User: What is the target, and where does the binder sit on it?

Model: It is a STAS/SEC14 domain-containing protein from Chromatiales, possibly just one domain of it. A helical minibinder is modelled against a site made of helices and adjoining loops, with both hydrophobic and charged side chains.

User: Here are the starting sequences.

Target: MPAVFESVLDGTLVFRVSGKLHADDFLSAWHAGEEQIREEGSICILVIYDGFEGWDDDLIGEVSNPGFMEEQDDLIEKIAVVGEERWREPTELFMLKGLRKAAVEYFEPGQESLARAWLEA

Binder: SLIEFRDEFLEFLDEDLRELYTKGFKRNDEEIERILERARAYIREIRKEYEERGPSEFSKDEKYLILSIARELFKVYIFLIKIEEEQ

Here is the predicted structure of the unmutated complex.
């Protein structure tokens, strides 16, 4: 099972994803987000791909979950993803860029500092 | 309407993906890019409407349709990535 690491820094949840992202990993991240929203009222998210290999089949089946319809989705302010160009378009779709309230931006490898600065703006 | 758009989009994707499976080959990059460009165009139109109206102006039914379209396009991208890896 690929590791998904969490940390919280001033209302930003940080995840590192290696290998394939599984449904259990996604649900764990969602639960961490819910707890942070309860404590802070809103959150930002930083996802860092580190040897990312895509989404497992079990998670692809789960993306039908209507994140659009959950009240907590509006409390996500910004989502930044740092990863290789090949994953940009599917990631932007997975994160519903331009189709939800949260601002979603994709950054190139090595641009973690820029991503963090964008999240704080 | 978003329902007609979704139905046309899904029918398009099903026919193109079925052709790929039927041929038993990976398609050339030009055919893959044409499929992706049509999908991008659909998403651009939805994003444009979303920007003009704002997220809170969409009905629950419209949001479900938008999610359905985004989900199917996501599956297309994942399918195409798998095909390229098999080359």
């Amino acid at each position: 099972m690929p590791a998904v690491f969490e940390s919280v820094l001033d209302g930003t949840l940080v995840f590192r994803v290696s290998g394939k992202l599984h449904a259990d990993d996604f649900l764990s991240a969602w639960h961490a987000g819910e707890e942070q929203i309860r404590e802070e009222g809103s959150i930002c998210i930083l996802v860092i791909y580190d040897g990312f290999e895509g989404w497992d089949d079990d998670l692809i089946g789960e993306v039908s979950n209507p994140g659009f319809m959950e009240e907590q989705d509006d409390l996500i302010e910004k989502i930044a993803v740092v990863g290789e160009e090949r994953w940009r378009e599917p990631t932007e779709l997975f994160m519903l860029k331009g189709l939800r309230k949260a601002a979603v931006e994709y950054f190139e490898p090595g641009q973690e500092s820029l991503a963090r600065a964008w999240l704080e703006a | 309407s978003l329902i007609e758009f979704r139905d046309e989009f899904l029918e398009f994707l099903d026919e193109d993906l079925r052709e790929l499976y039927t041929k038993g080959f990976k398609r050339n990059d030009e055919e893959i890019e044409r499929i992706l460009e049509r999908a991008r165009a659909y998403i651009r139109e939805i994003r444009k409407e979303y920007e003009e109206r704002g997220p809170s102006e969409f009905s629950k039914d419209e949001k479900y349709l938008i999610l359905s379209i985004a989900r199917e396009l996501f599956k297309v991208y994942i399918f195409l990535i798998k095909i390229e890896e098999e080359q």

How are the mutants judged?

Model: Each is compared with the template, the best design so far. All structures and effects on binding are computed from a prediction of the interface, not measured.

User: What about Tyr77 to Trp with Ile81 to Met, in binder helix 3? Tyr77 hydrogen-bonds to target Glu89 and touches Leu93, while Ile81 rests on target Trp87.

Model: Predicted binding is improved, and this mutant becomes the template. Trp77 gives up the hydrogen bond and Leu93 but lies against Glu89. Both new side chains reach target Pro90, and Met81 keeps Trp87. Covering the nonpolar proline ring may help, though neither substitution is tested alone.

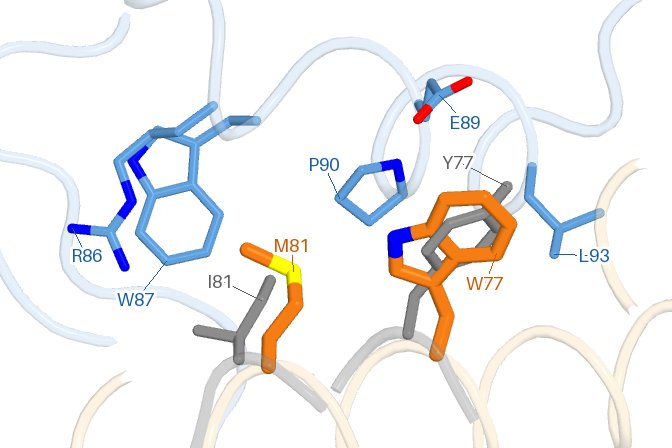
Tyr77 to Trp and Ile81 to Met near Trp87, Glu89 and Pro90, with old side chains gray, new ones orange and target residues blue. Dashes in these pictures mark polar contacts in a single prediction; a bond that most other predictions lack is treated as absent in the text.

User: And Arg71 to Lys? The arginine touches target Val63 and Ser64 and hydrogen-bonds to the Val63 backbone.

Model: The calculation disfavors it. Lysine still touches Val63 but loses Ser64 and the hydrogen bond, and binder Tyr50 and Leu67 also shed contacts. The charge is the same, so the cost may come from how lysine sits in this template.

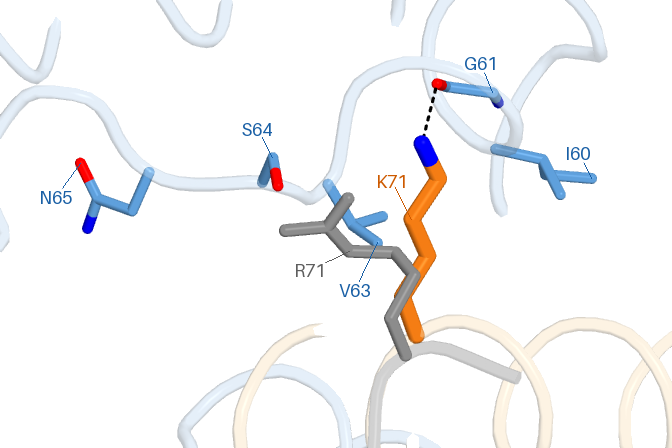
Arg71 to Lys beside target Val63 and Ser64.

User: Tyr50, in helix 2, lies against target Leu99 and Arg100. How does Tyr50 to Asn fare?

Model: It comes out behind in the prediction. Asparagine hydrogen-bonds to the target's Gly98 backbone but leaves Leu99 and Arg100. A small amide probably cannot replace the ring's fit against this loop.

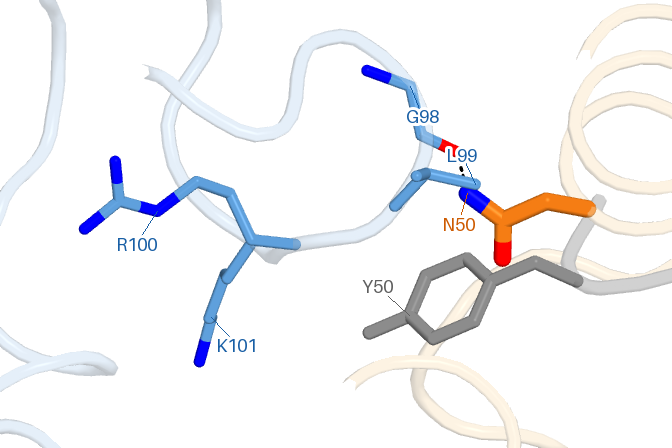
Tyr50 to Asn at the target loop from Gly98 to Lys101.

User: Ile46 also touches target Leu99. What does Ile46 to Leu do?

Model: Computed binding goes up, and Leu46 joins the template. Its partner is still Leu99, so the contacts do not explain the gain. Leucine generally suits a helix better than isoleucine, which may contribute.

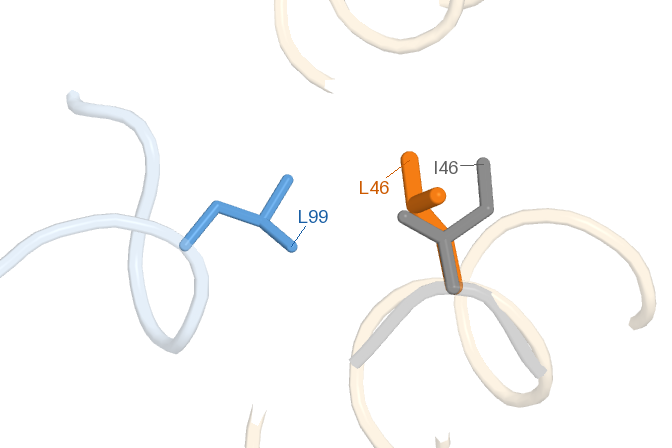
Ile46 to Leu next to target Leu99.

User: Consider Arg47 to Lys, Leu67 to Ile and Trp77 to Lys. On the target, Arg47 bonds to the Lys97 backbone and touches Gly98 and Leu99, Leu67 meets Leu96, and Trp77 covers Glu89 and Pro90.

Model: This is a poorer predicted binder. Lys47 keeps the same partners, Ile67 adds target Phe68, and Lys77 gains Leu93 and a salt bridge to Glu89. Losing the broad tryptophan ring, or binder Ile43's contact with Leu93, may outweigh those additions, but the causes cannot be separated.

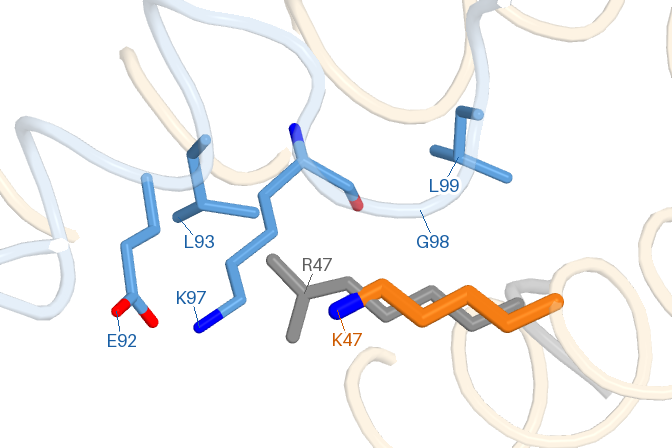
Arg47 to Lys near target Lys97, Gly98 and Leu99.

User: What of Phe25 to Gly, Ser56 to Asp, Leu67 to Thr and Phe79 to Tyr? Only Leu67 has a steady target partner, Leu96.

Model: The set is favored by the calculation and carried forward. Asp56, in a binder loop, forms a salt bridge with target Lys101, and binder Arg71 now reaches target Phe68 and its backbone. Thr67 only grazes Leu96, while Gly25 and Tyr79 stay off the interface. The new charge pair is a plausible but unisolated contributor.

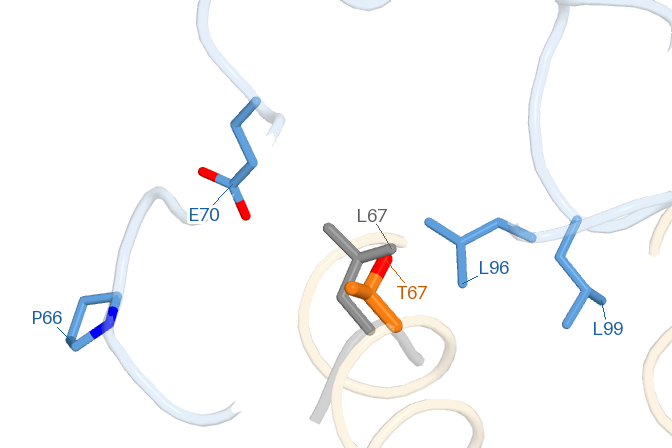
Leu67 to Thr near target Pro66, Leu96 and Leu99.

User: Take Leu46 to Phe, Ala70 to Glu, Arg71 to Lys and Phe74 to Trp. On the target, Leu46 meets Leu99, Ala70 brushes Leu93, Leu96 and Leu99, and Arg71 bonds to the Val63 and Phe68 backbones. Phe74 nestles among Trp55, Val63, Pro90, Leu93 and Phe94.

Model: Computed binding falls sharply. Phe46 loses Leu99, Lys71 loses Phe68, and Trp74 trades Val63 and Leu93 for Ile60. The binder's Glu70 presses a charge against Leu96 and Leu99, which is usually costly. Any of these could be responsible.

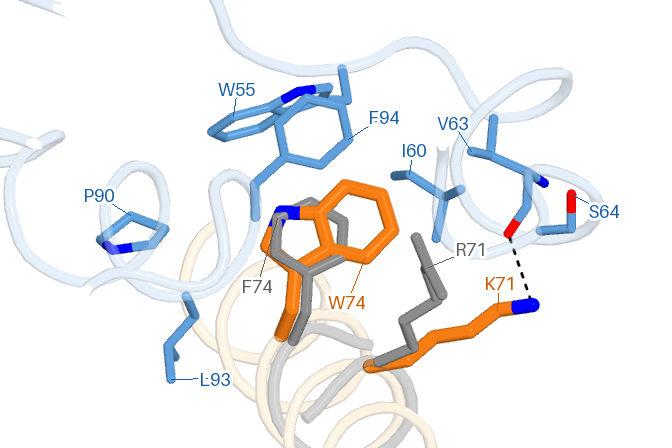
Phe74 to Trp and Arg71 to Lys among target Trp55, Val63, Pro90 and Phe94.

User: How about Tyr64 to Arg with Ile78 to Val? Tyr64 has no lasting contact in this template, and Ile78 touches target Trp55 and Ile60.

Model: Predicted binding is essentially unchanged, so the template stays. Val78 keeps both partners, and Arg64 pairs with the target's Glu70. The smaller hydrophobic side chain seems sufficient, and the salt bridge brings no evident benefit.

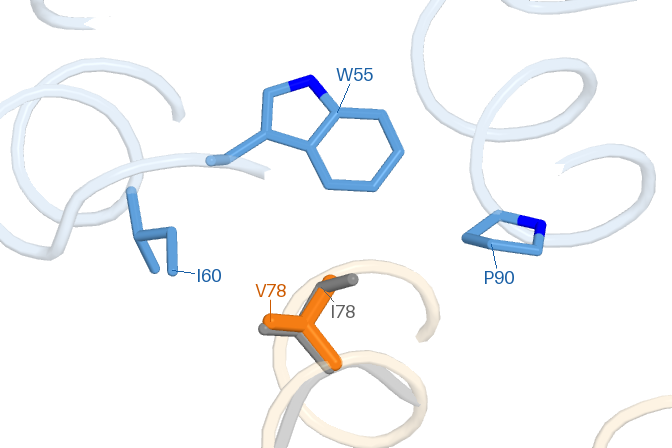
Ile78 to Val beside target Trp55 and Ile60.

User: And Arg40 to His, Arg47 to Tyr and Ile66 to Met? Arg40 forms a salt bridge with target Glu89, Arg47 lies along target Lys97 to Leu99, and Ile66 touches Leu99.

Model: The mutant comes out far behind in the prediction. His40 touches Glu89 without the salt bridge, Tyr47 keeps its Lys97 backbone bond but leaves Gly98 and Leu99, and Met66 retains Leu99. The lost charge pair and thinner loop coverage are both candidate causes.

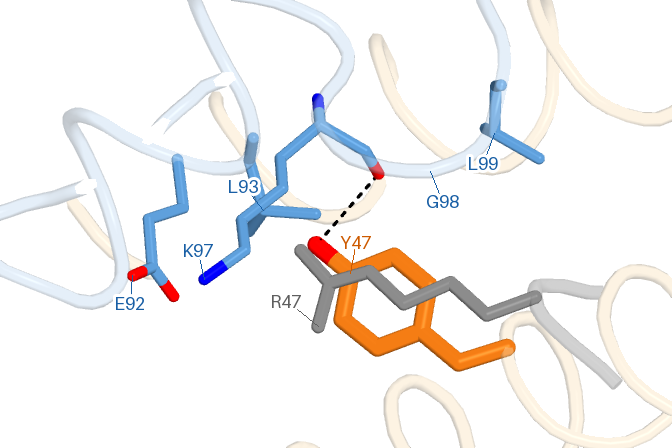
Arg47 to Tyr near target Lys97, Gly98 and Leu99.

User: What happens with Tyr21 to Lys, Ala39 to Ile and Lys63 to Gln? None has a steady target contact in the template.

Model: This is a better predicted binder and becomes the template. Gln63 hydrogen-bonds to the target's Leu99 backbone, and binder Glu72 gains a bond to target Ser64. An amide suits an exposed backbone, but Lys21 and Ile39, though off the interface, could contribute through the binder's fold.

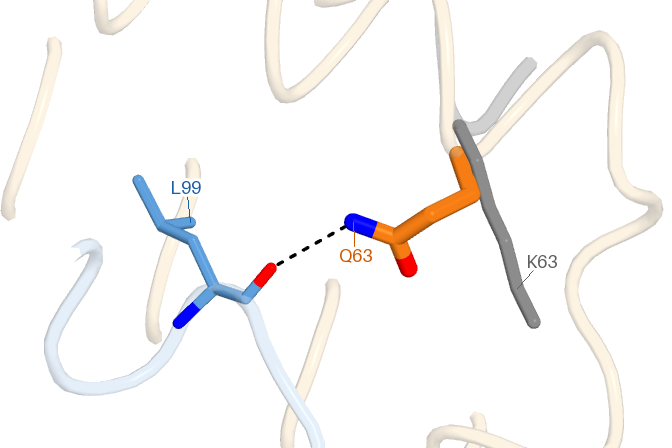
Lys63 to Gln beside target Leu99.

User: Tyr50 now covers target Gly98, Leu99 and Arg100. What about Tyr50 to Trp?

Model: Predicted binding is greatly reduced. Trp50 has no stable contact, and the pose shifts: binder Phe5 and Phe9 meet Leu99, while binder Asp16 approaches the like-charged target Glu89, which Arg40 leaves. With asparagine also disfavored, the loop seems to select for tyrosine's particular size and shape.

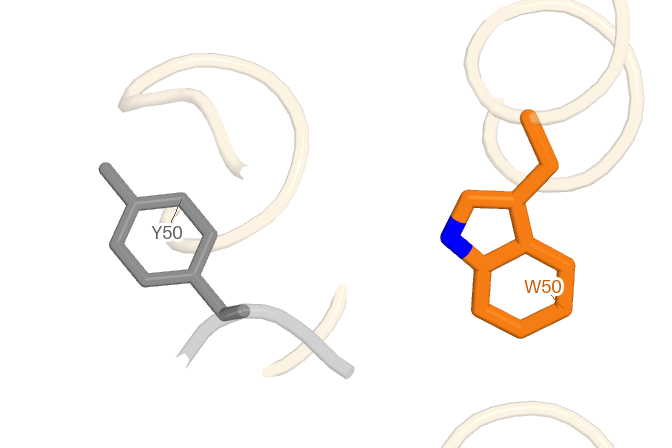
Tyr50 to Trp, with the old binder laid onto the new pose and no target residue close enough to draw.

User: Suppose Tyr64 to Arg and Ile78 to Val come with Glu85 to Asp. Tyr64 is free of the target, Ile78 touches its Trp55 and Ile60, and Glu85 pairs with its Arg86.

Model: The calculation rates it about level, and the template stands. Arg64 pairs with target Glu70, Val78 holds its partners, and Asp85 keeps the salt bridge. Either acid apparently reaches Arg86.

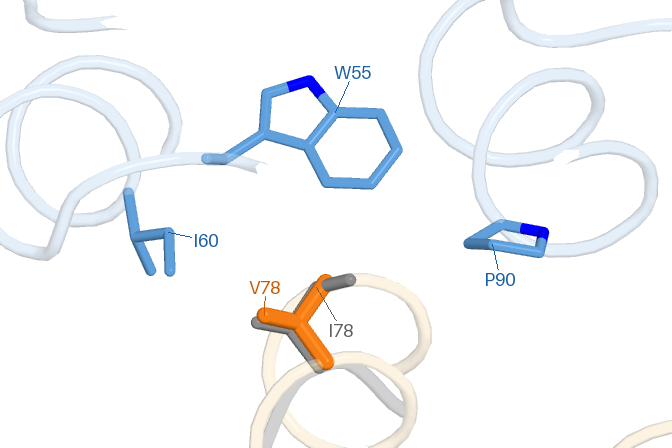
Ile78 to Val near target Trp55, Ile60 and Pro90.

User: What does Arg47 to Gln do alone? The arginine bonds to the target's Lys97 backbone and touches Gly98 and Leu99.

Model: Computed binding hardly moves, and Arg47 stays. Glutamine makes the same contacts, suggesting that a flexible hydrogen-bond donor matters more here than positive charge.

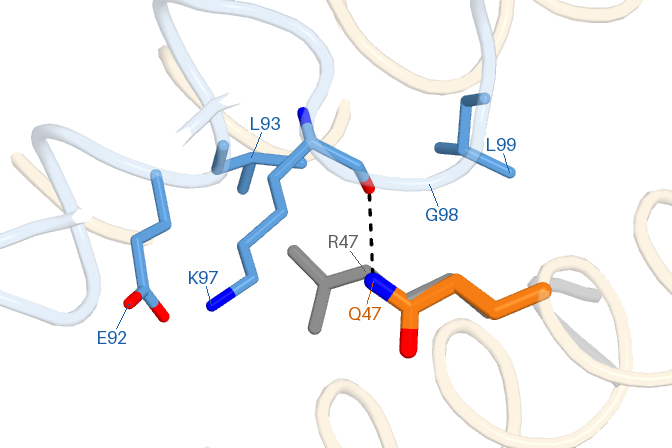
Arg47 to Gln along target Lys97, Gly98 and Leu99.

User: Consider Ile66 to Trp, Phe74 to Met and Lys75 to Trp. Ile66 touches target Leu99, Phe74 fills the patch around target Trp55 and Phe94, and Lys75 meets target Ile60 and bonds to Ser64.

Model: The calculation disfavors this set. Trp66 scarcely reaches Leu99, which binder Leu46 also loses. Met74 drops Val63 and Pro90, and Trp75 exchanges the Ser64 bond for contact with Trp55 and Leu59. Poorer fit at either hydrophobic patch could explain the decline.

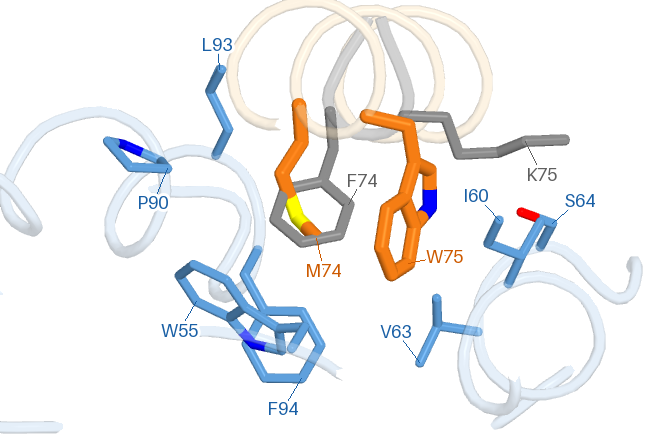
Phe74 to Met and Lys75 to Trp near target Trp55, Ile60, Ser64 and Phe94.

User: And Arg71 to Gly, Leu73 to Met and Lys82 to Glu? On the target, Arg71 touches Val63, Phe68 and Leu96 and bonds to the Phe94 backbone, Leu73 skims Leu93, and Lys82 pairs with Asp57.

Model: Predicted binding is about the same, so nothing is carried forward. Gly71 only brushes Val63 and Ser64, Glu82 sits near the like-charged Asp57, and Met73 settles against Leu93. The contacts do not readily explain the tie. Met73 may compensate, or Arg71 and Lys82 may matter less than their contacts suggest.

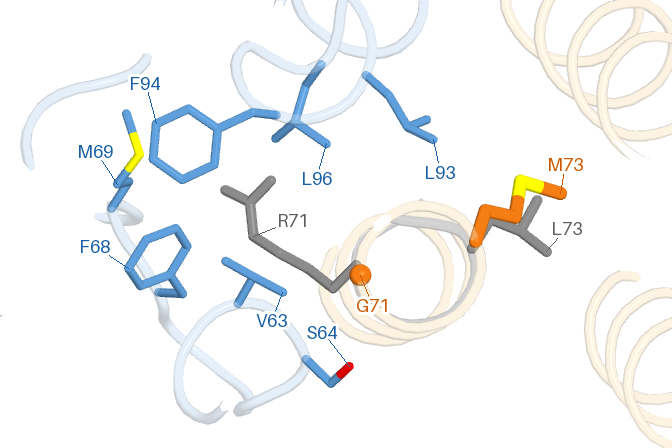
Arg71 to Gly and Leu73 to Met near target Val63, Phe68, Leu93 and Leu96.

User: What about Tyr64 to Arg by itself, where tyrosine has no steady partner?

Model: It comes out even in the prediction, leaving the template as it is. Arg64 forms its salt bridge with target Glu70, while binder Glu72 loses target Ser64. The two may offset each other, or water may screen the new pair.

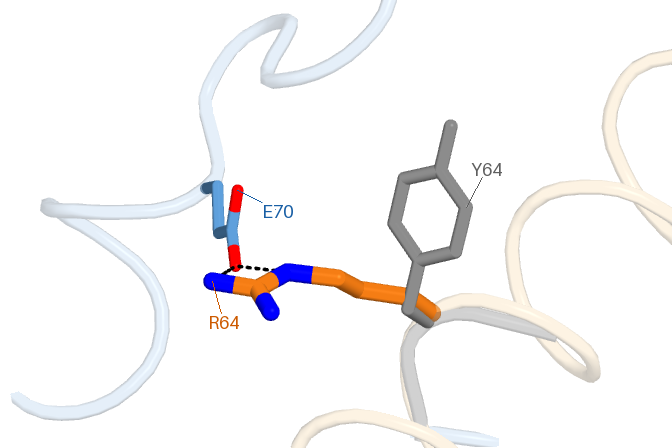
Tyr64 to Arg beside target Glu70.

User: Take Tyr50 to Ser, Asp56 to Asn and Lys82 to Leu. Tyr50 covers target Gly98 to Arg100, Asp56 pairs with target Lys101, and Lys82 with target Asp57.

Model: Computed binding goes down. Ser50 bonds to the Gly98 backbone and touches Leu99 but loses Arg100, and both salt bridges disappear. This fits the other Tyr50 substitutions, although the lost charges may share the blame.

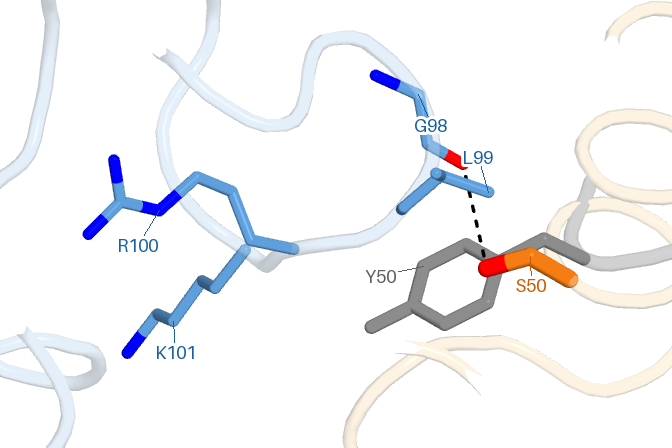
Tyr50 to Ser at the target loop from Gly98 to Lys101.

User: How do Tyr64 to Arg and Glu85 to Asp fare together? Tyr64 lacks a partner, and Glu85 pairs with target Arg86.

Model: The calculation has no clear preference, so the template is kept. Arg64 pairs with target Glu70 and Asp85 with Arg86, again suggesting that both positions tolerate these swaps.

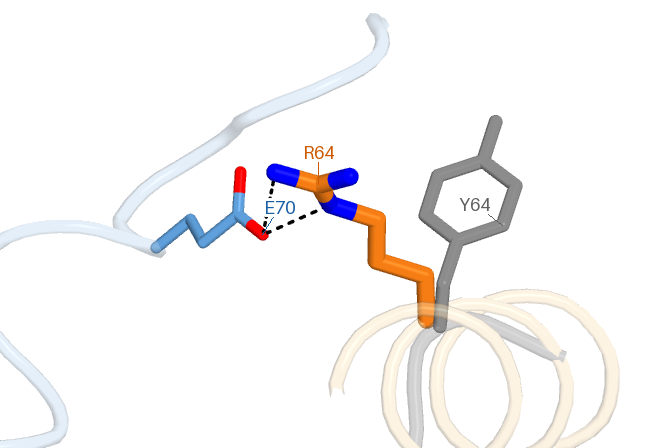
Tyr64 to Arg next to target Glu70.

User: Which design is best overall?

Model: The template carrying Lys21, Gly25, Ile39, Leu46, Asp56, Gln63, Thr67, Trp77, Tyr79 and Met81. Its predicted binding is far better than the start's, and its interface is modelled with confidence.

Final binder: SLIEFRDEFLEFLDEDLRELKTKGGKRNDEEIERILERIRAYIRELRKEYEERGPDEFSKDEQYLITSIARELFKVWIYLMKIEEEQ

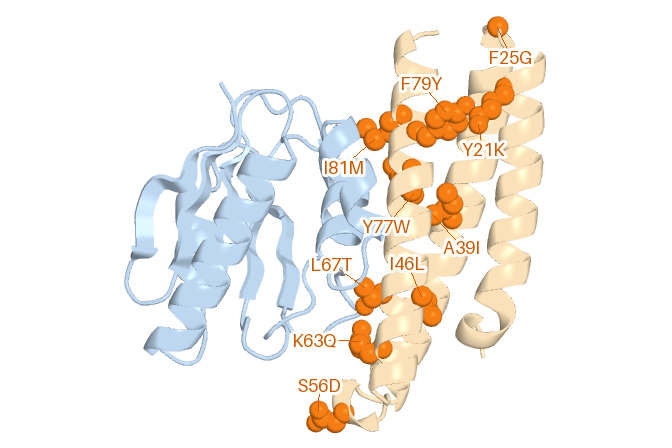
The final complex, with the target pale blue, the binder pale orange and side chains that differ from the start as orange spheres.

User: So what does this target want from a binder?

Model: The predictions favor close-fitting cover of its hydrophobic patches. At the target's Leu99 loop, the clearest preferences are for binder Tyr50 and Leu46, supported by Ile66 and by backbone hydrogen bonds from Gln63 and from Arg or Gln at 47. Across target Trp55, Trp87, Pro90 and Phe94, they favor binder Phe74, Trp77 and Met81, with Ile or Val at 78, though that evidence comes from combined substitutions.

Around these patches, the best design pairs binder Arg40, Asp56 and Glu85 with target Glu89, Lys101 and Arg86, and Asp serves about as well at 85. A further salt bridge from binder position 64 brings no predicted gain.

The predictions argue against replacing Tyr50 with either a small polar residue or tryptophan, and against lysine at 71. More tentatively, they disfavor bulky rings at 46, 47 and 66, changes to Phe74, and a charge at binder position 70 against the target's leucines.